A histidine lies on one strand of this target, beside a neighboring strand that carries serine and threonine. The target is a type IV pilus biogenesis protein from Rhodobacterales, possibly a single domain of it, and the binder is a nanobody. All structures and binding effects described here are computed, and none is measured.

Target sequence: MATPEATPDNVAALATQQIPPQGHDPVLIGTFGPDTDARALLRLPSGRIERVASGDRLAGMQITAIAPGLLHAIRRGQSVTLTIPGE

Starting nanobody: EVQLVESGGGLVQPGGSLRLSCAASGRTSSIIEAGWFRQAPGKGRELVASILVRVDYTYYPDSVEGRFTISRDNAKRMVYLQMNSLRAEDTAVYYCAAKGRGSAGAYWAYWGQGTQVTVSS

The predicted pose of the binder on its target:
Amino acid sequence: MATPEATPDNVAALATQQIPPQGHDPVLIGTFGPDTDARALLRLPSGRIERVASGDRLAGMQITAIAPGLLHAIRRGQSVTLTIPGE
Amino acid sequence: EVQLVESGGGLVQPGGSLRLSCAASGRTSSIIEAGWFRQAPGKGRELVASILVRVDYTYYPDSVEGRFTISRDNAKRMVYLQMNSLRAEDTAVYYCAAKGRGSAGAYWAYWGQGTQVTVSS
């Protein structure tokens, strides 16, 4: 899926796209471990909780970085960046 | 809201270098990730570099890794793309983009208007 920004605009549609992800994206619920072996807990849309590390693949994502309260992954050429809800 | 403005595009010979700049204004403290995309004629938009603001982690697809470098200067609210060893296939419109807090995931909330890069002998 291409990004919605093939046509440049700062219109109201972009504002509605800024709401928090709902329903289909994994939720980052925690991060832990030392910087050299950081781990994350993800809640999948199914409700399952998975523990991941950098280098793992999960739900079509290649996990590329984990830092306190943050996870980065690549999915189908797209950068996916998750933060703990409410932060 | 955040506004992004690119500059630095132009015509360059194969093997040459070019540095793109992206000036950010507005509520820039809400930005958690910045990136550069490109769109060649007849092609979709593709990510060519991204940087996580808090931890300076950078990502590049294989097509540009080793040739492109993304960097940022938070004090000046700037994001840069240094492009080296340019090839004809790097010809595209380049866009600066950013993700805001609260809209994480794959959604890029803010986009510049683009700057043309043409690599031609």

Residues are numbered sequentially along each chain, not by an antibody scheme. All substitutions are in the binder. Each variant is built from and compared with the template, the best design so far.

## Variant 1: Y59S and Y107D

Q: Y59 in CDR2 rests against target I74, and Y107 in CDR3 against target Q18. What follows from Y59S with Y107D?

A: Predicted affinity is much lower, and the model finds no reliable placement for the binder. Losing both aromatic rings probably removes useful contact surface, though their effects cannot be separated.

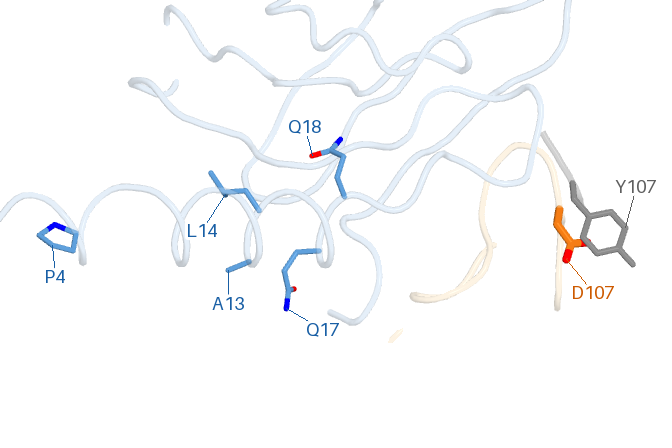
Y107D near target L14, Q17 and Q18, with the old side chain gray, the new one orange and target residues blue. Dashes in these pictures mark polar contacts in a single prediction; a bond that most other predictions lack is treated as absent in the text.

## Variant 2: Y59W

Q: Y59 contacts target I74. What does Y59W do?

A: Predicted binding is greatly improved, and this variant becomes the template. W59 reaches target H72 as well as I74. The binder shifts, bringing its framework L47 against target S79 and letting its Y57 hydrogen-bond to the target T64 backbone. The broader ring likely covers this patch better.

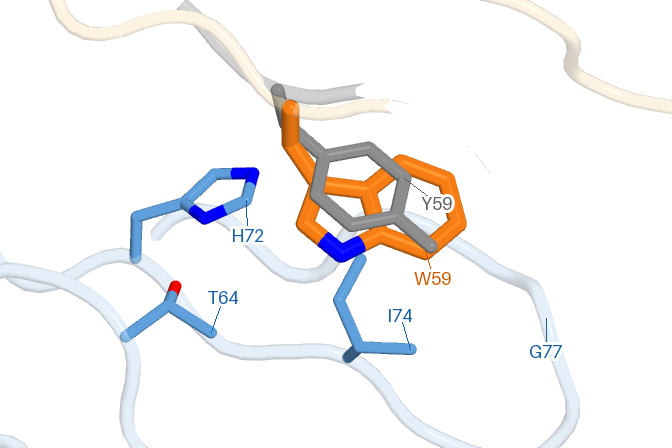
Y59W with target T64, H72, I74 and G77.

## Variant 3: W59Y and A106Y

Q: W59 lies against target H72 and I74, while A106 in CDR3 only grazes target D25, S79 and V80. How does W59Y with A106Y fare?

A: The calculation strongly disfavors it and gives no dependable pose. Undoing the tryptophan gain probably explains some of the loss, leaving the contribution of Y106 unknown.

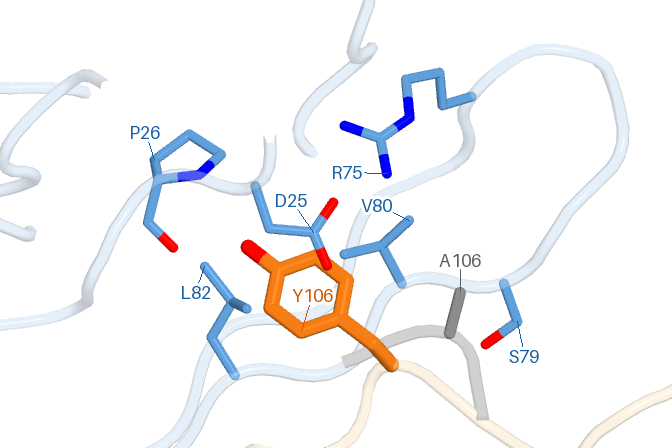
A106Y laid onto the template's pose, near target D25, S79 and V80.

## Variant 4: Y57H

Q: Y57 in CDR2 hydrogen-bonds to the target T64 backbone and contacts T64, A65 and H72. What about Y57H?

A: The modelled interaction gets stronger, and H57 is carried forward. It touches the same residues but hydrogen-bonds to the T64 side chain, while binder L52 leaves target L70. A compact ring whose nitrogens can donate or accept hydrogen bonds may suit the threonine hydroxyl better.

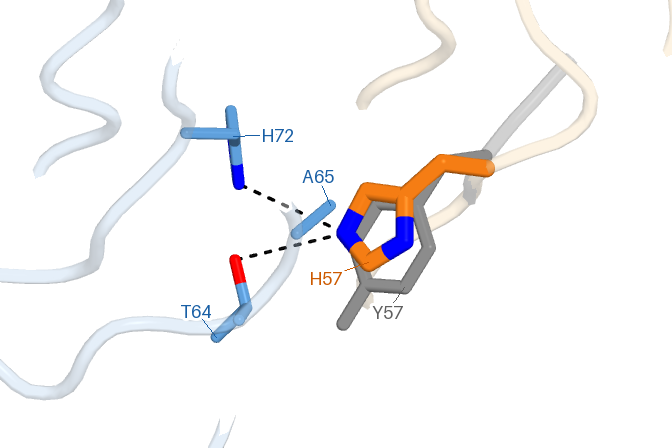
Y57H by target T64, A65 and H72, with the old binder laid onto the new pose.

## Variant 5: L52F and G105A

Q: L52 in CDR2 contacts target H72, and G105 in CDR3 makes a backbone-to-backbone hydrogen bond with target T81. What is the result of L52F with G105A?

A: This variant is far less likely to bind, by the model. A105 keeps the backbone bond and F52 reaches both H72 and T81, but the pose moves and binder H57 loses H72. Added bulk at either position could be responsible.

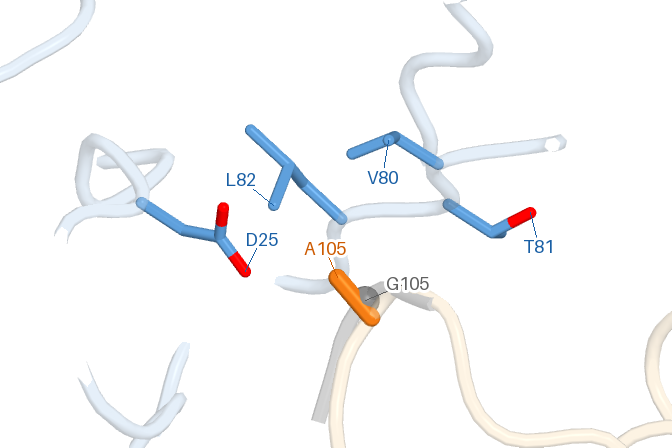
G105A beside target D25, V80, T81 and L82.

## Variant 6: G105E

Q: G105 pairs with the backbone of target T81. How does G105E compare?

A: Predicted binding is reduced. E105 touches target L82 but loses the backbone bond and sits near the negative charge of target D25. Other contacts rearrange, with binder R101 leaving target E87. Charge repulsion plausibly adds to the cost of giving up glycine.

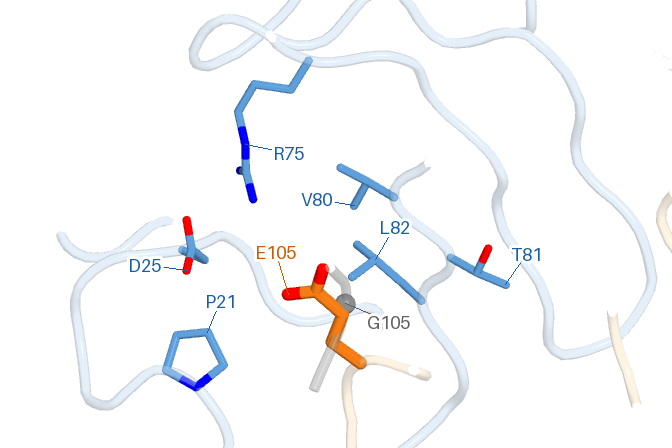
G105E with target D25, R75, T81 and L82.

## Variant 7: G105T

Q: What if G105, backbone partner of target T81, takes an uncharged side chain through G105T?

A: Predicted affinity is lower. T105 keeps the backbone bond, hydrogen-bonds to target D25 and touches T81 and L82, so the contacts do not explain the decline. The loop may need a backbone shape that glycine adopts most easily.

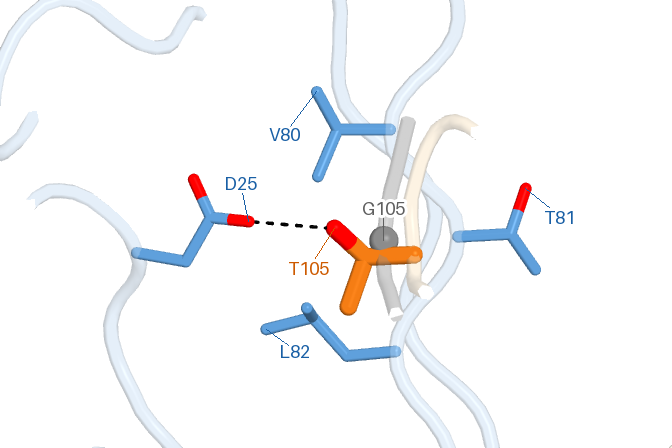
G105T near target D25, V80, T81 and L82.

## Variant 8: V55R

Q: V55 in CDR2 sits against target A67. What does V55R bring?

A: It is disfavored by the calculation. R55 hardly reaches A67, although binder I32 and L52 gain contacts with target T81 and L70, respectively. A flexible, charged side chain seems a poor match for this nonpolar spot.

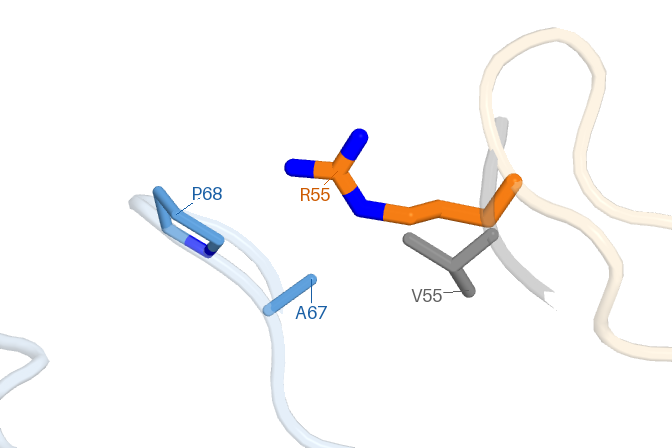
R55 from V55R, near target A67 and P68.

## Variant 9: G105H

Q: G105H puts a ring on the residue bonded to the target T81 backbone. What happens?

A: The modelled interaction gets weaker. H105 retains that bond, hydrogen-bonds to target D25 and contacts Q22, D25 and L82. As with threonine, extra contacts apparently fail to make up for losing glycine.

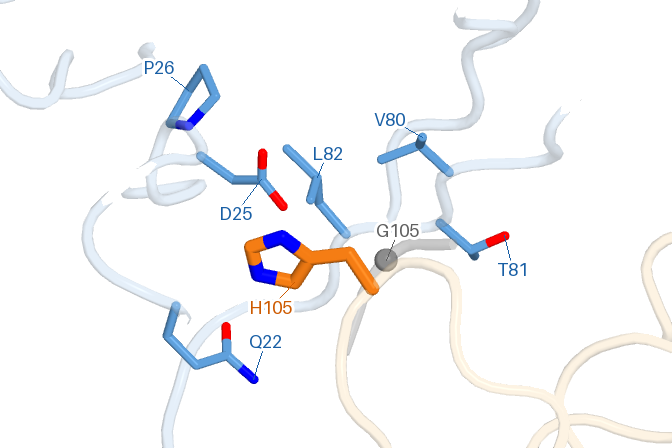
G105H among target Q22, D25, T81 and L82.

## Variant 10: E33K

Q: E33 in CDR1 hydrogen-bonds to target H72, S79 and T81. What is the effect of E33K?

A: Predicted binding is sharply reduced, with no trustworthy pose. Glutamate accepts hydrogen bonds, whereas lysine's amine only donates them, so the reversal likely dismantles this network.

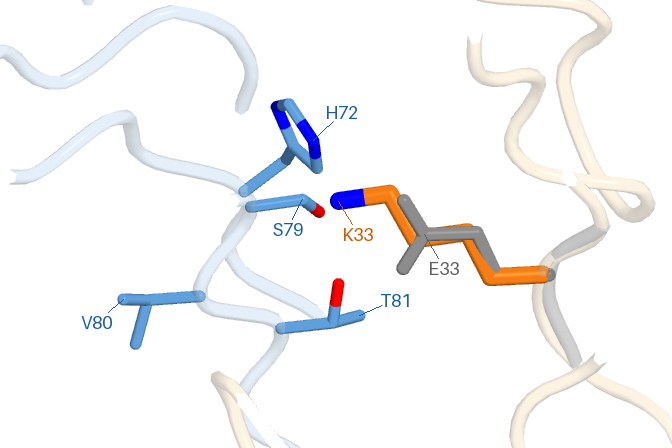
E33K laid onto the template's pose, by target H72, S79 and T81.

## Variant 11: V55P and K99E

Q: V55 touches target A67. K99 in CDR3 lies against target S79 and hydrogen-bonds to its backbone and to the S79 and T81 side chains. What do V55P and K99E do together?

A: Predicted affinity is far lower, and the binder's placement becomes uncertain. Glutamate cannot replace lysine as a donor, and proline may distort CDR2. Either could account for the result.

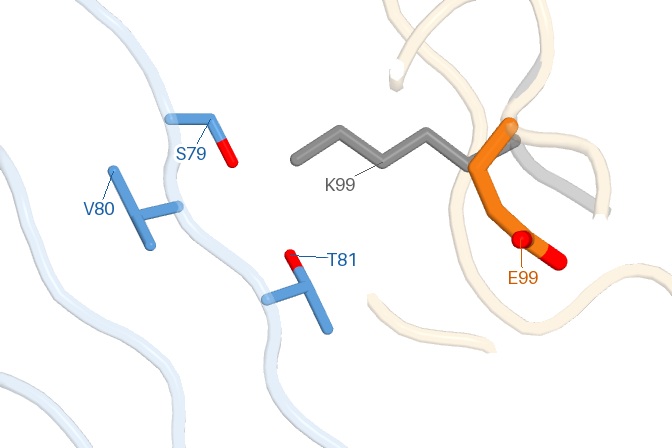
K99E laid onto the template's pose, by target S79, V80 and T81.

## Variant 12: A109P

Q: A109 in CDR3 has no lasting contact with the target. Does A109P matter?

A: Predicted binding is essentially unchanged, and the template stays. P109 also stays clear of the target, though the pose shifts and binder K99 fits less closely against target S79. The position seems tolerant because it lies off the interface.

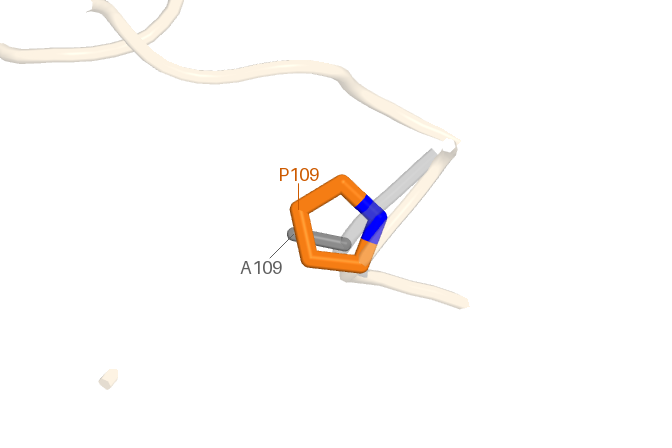
A109P with the old binder laid onto the new pose, and no target residue close enough to draw.

## Variant 13: V55W

Q: V55 contacts target A67. Where does V55W lead?

A: The calculation neither favors nor disfavors it, so valine stays. W55 spreads over target A67, P68 and L70. In the shifted pose, binder L52 regains L70 but binder H57 loses target H72, so gains and losses may cancel.

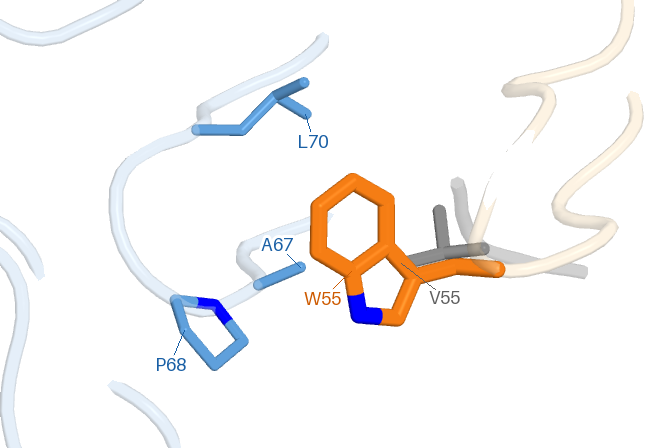
V55W with target A67, P68 and L70.

## Variant 14: G105E and A106N

Q: G105 bonds to the target T81 backbone, and A106 brushes target D25, S79 and V80. What comes of G105E with A106N?

A: By the model, binding is much less likely, and no clear pose emerges. G105E alone costs less, suggesting that N106 adds a penalty, at least in this pairing.

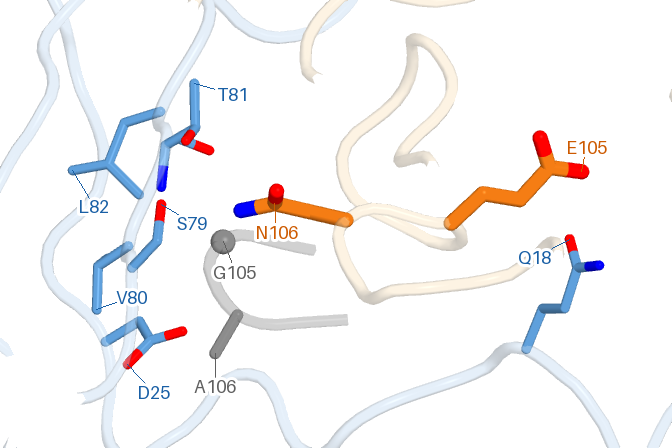
G105E and A106N laid onto the template's pose, near target D25, S79, T81 and L82.

## Variant 15: K99R

Q: K99 hydrogen-bonds to target S79 and T81. How does K99R, which keeps the positive charge, perform?

A: The modelled interaction gets much weaker, and the binder cannot be placed reliably. Charge alone appears insufficient: arginine's broad, flat tip probably cannot fit where lysine's small amine does.

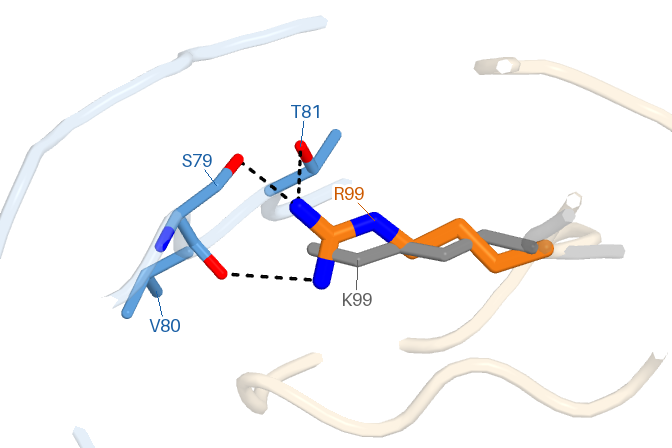
K99R beside target S79, V80 and T81.

## Variant 16: E33L and G105L

Q: E33 hydrogen-bonds to target H72, S79 and T81, and G105 to the T81 backbone. What about E33L with G105L?

A: The pair is heavily disfavored by the calculation, which settles on no convincing pose. Leucine's side chain cannot make glutamate's hydrogen bonds, and other replacements of G105 also lower predicted affinity, so both may contribute.

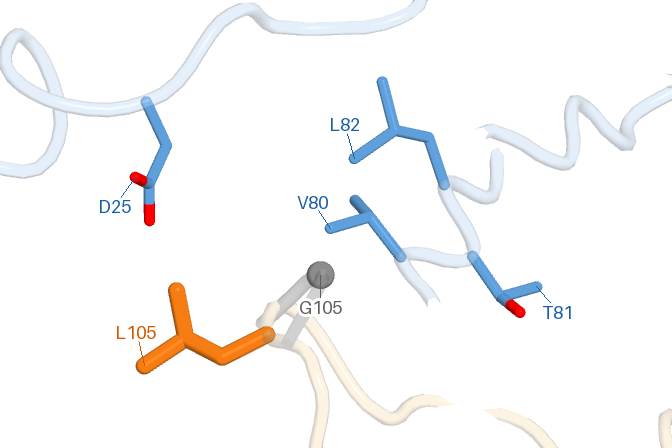
G105L near target D25, V80, T81 and L82.

## Variant 17: A109N

Q: A109 makes no steady contact with the target. What changes with A109N?

A: Predicted affinity stays about level, and the substitution is not kept. N109 gains no stable partner, consistent with a position outside the interface.

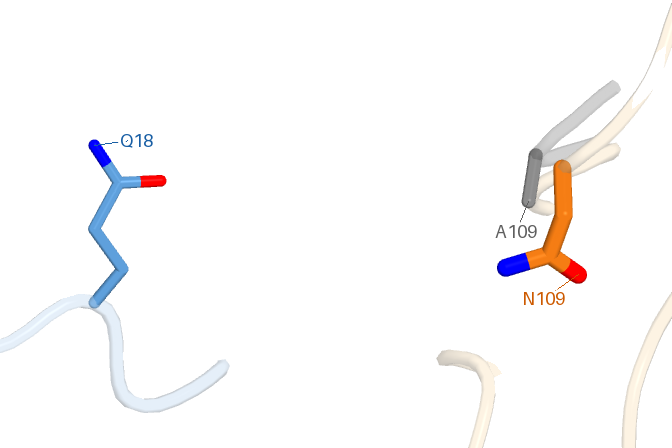
A109N with target Q18.

## Variant 18: S50T and T58S

Q: In CDR2, S50 lightly touches target H72 and S79, while T58 has no persistent target contact. What results from S50T with T58S?

A: Predicted binding is improved, and both substitutions enter the template. Their contacts are much as before and offer no explanation. The pair may subtly adjust CDR2, but neither can be credited alone.

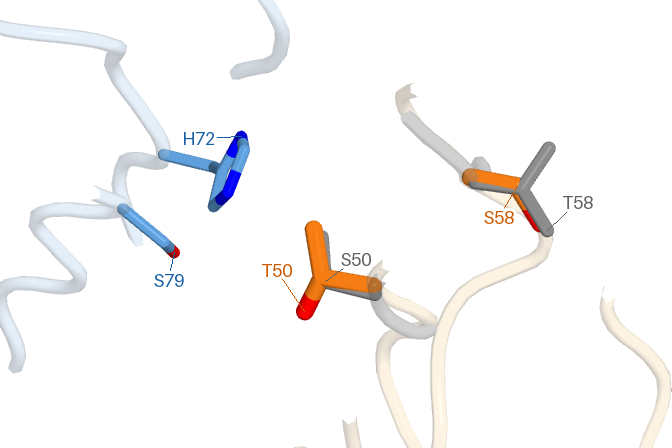
S50T and T58S with target H72 and S79.

## Variant 19: V53T and G105T

Q: V53 in CDR2 makes no regular target contact, and the G105 backbone now hydrogen-bonds to target D25 as well as T81. How does V53T with G105T compare?

A: Predicted affinity is lower. The pose shifts, T53 stays off the target, and T105 bonds to D25 and T81 while touching T81 and L82. This resembles G105T alone, so losing glycine is the likelier cause.

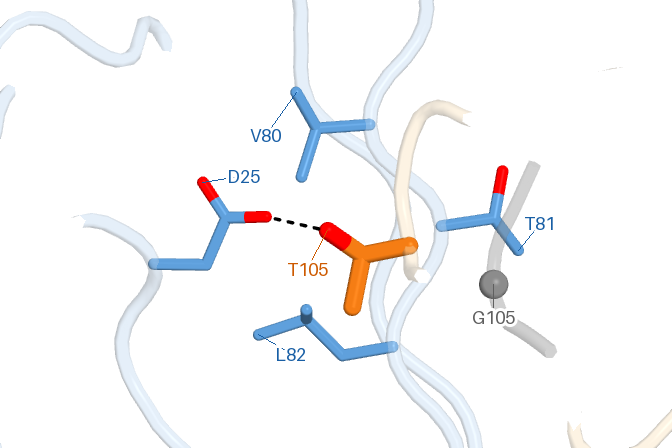
G105T by target D25, V80, T81 and L82.

## What the target wants

The best design is variant 18, carrying S50T, Y57H, T58S and Y59W. Its predicted affinity is much higher than that of the starting design, and its interface is modelled with confidence.

Final nanobody: EVQLVESGGGLVQPGGSLRLSCAASGRTSSIIEAGWFRQAPGKGRELVATILVRVDHSWYPDSVEGRFTISRDNAKRMVYLQMNSLRAEDTAVYYCAAKGRGSAGAYWAYWGQGTQVTVSS

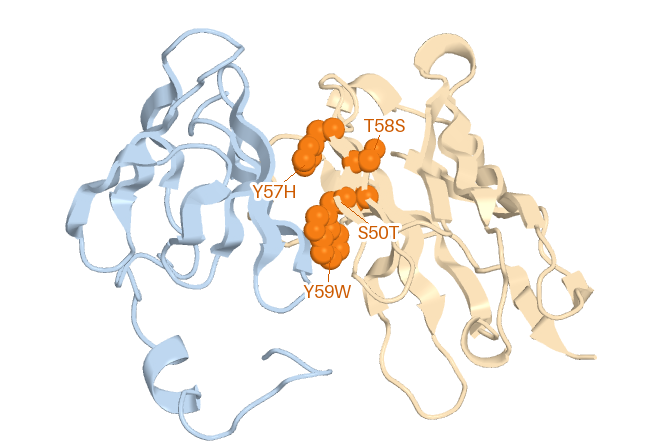
The final complex, with the target pale blue, the binder pale orange and side chains that differ from the start as orange spheres.

The predictions favor precise polar partners for target S79 and T81: glutamate at binder position 33 and lysine at 99. They also favor glycine at 105, whose backbone bonds to target T81 and D25.

Around target T64, A65, H72 and I74, the calculation prefers histidine at binder position 57 and tryptophan at 59, supported by the T50 and S58 pair. Binder L52 against target H72, L47 against S79 and R101 against E87 add further contacts. Facing target A67, position 55 does best with a nonpolar side chain, valine or tryptophan, while 109 tolerates both replacements tried.

The predictions argue against reversing the charge at 33, swapping even arginine for K99, placing arginine at 55, or adding a side chain at 105, however many new contacts it makes.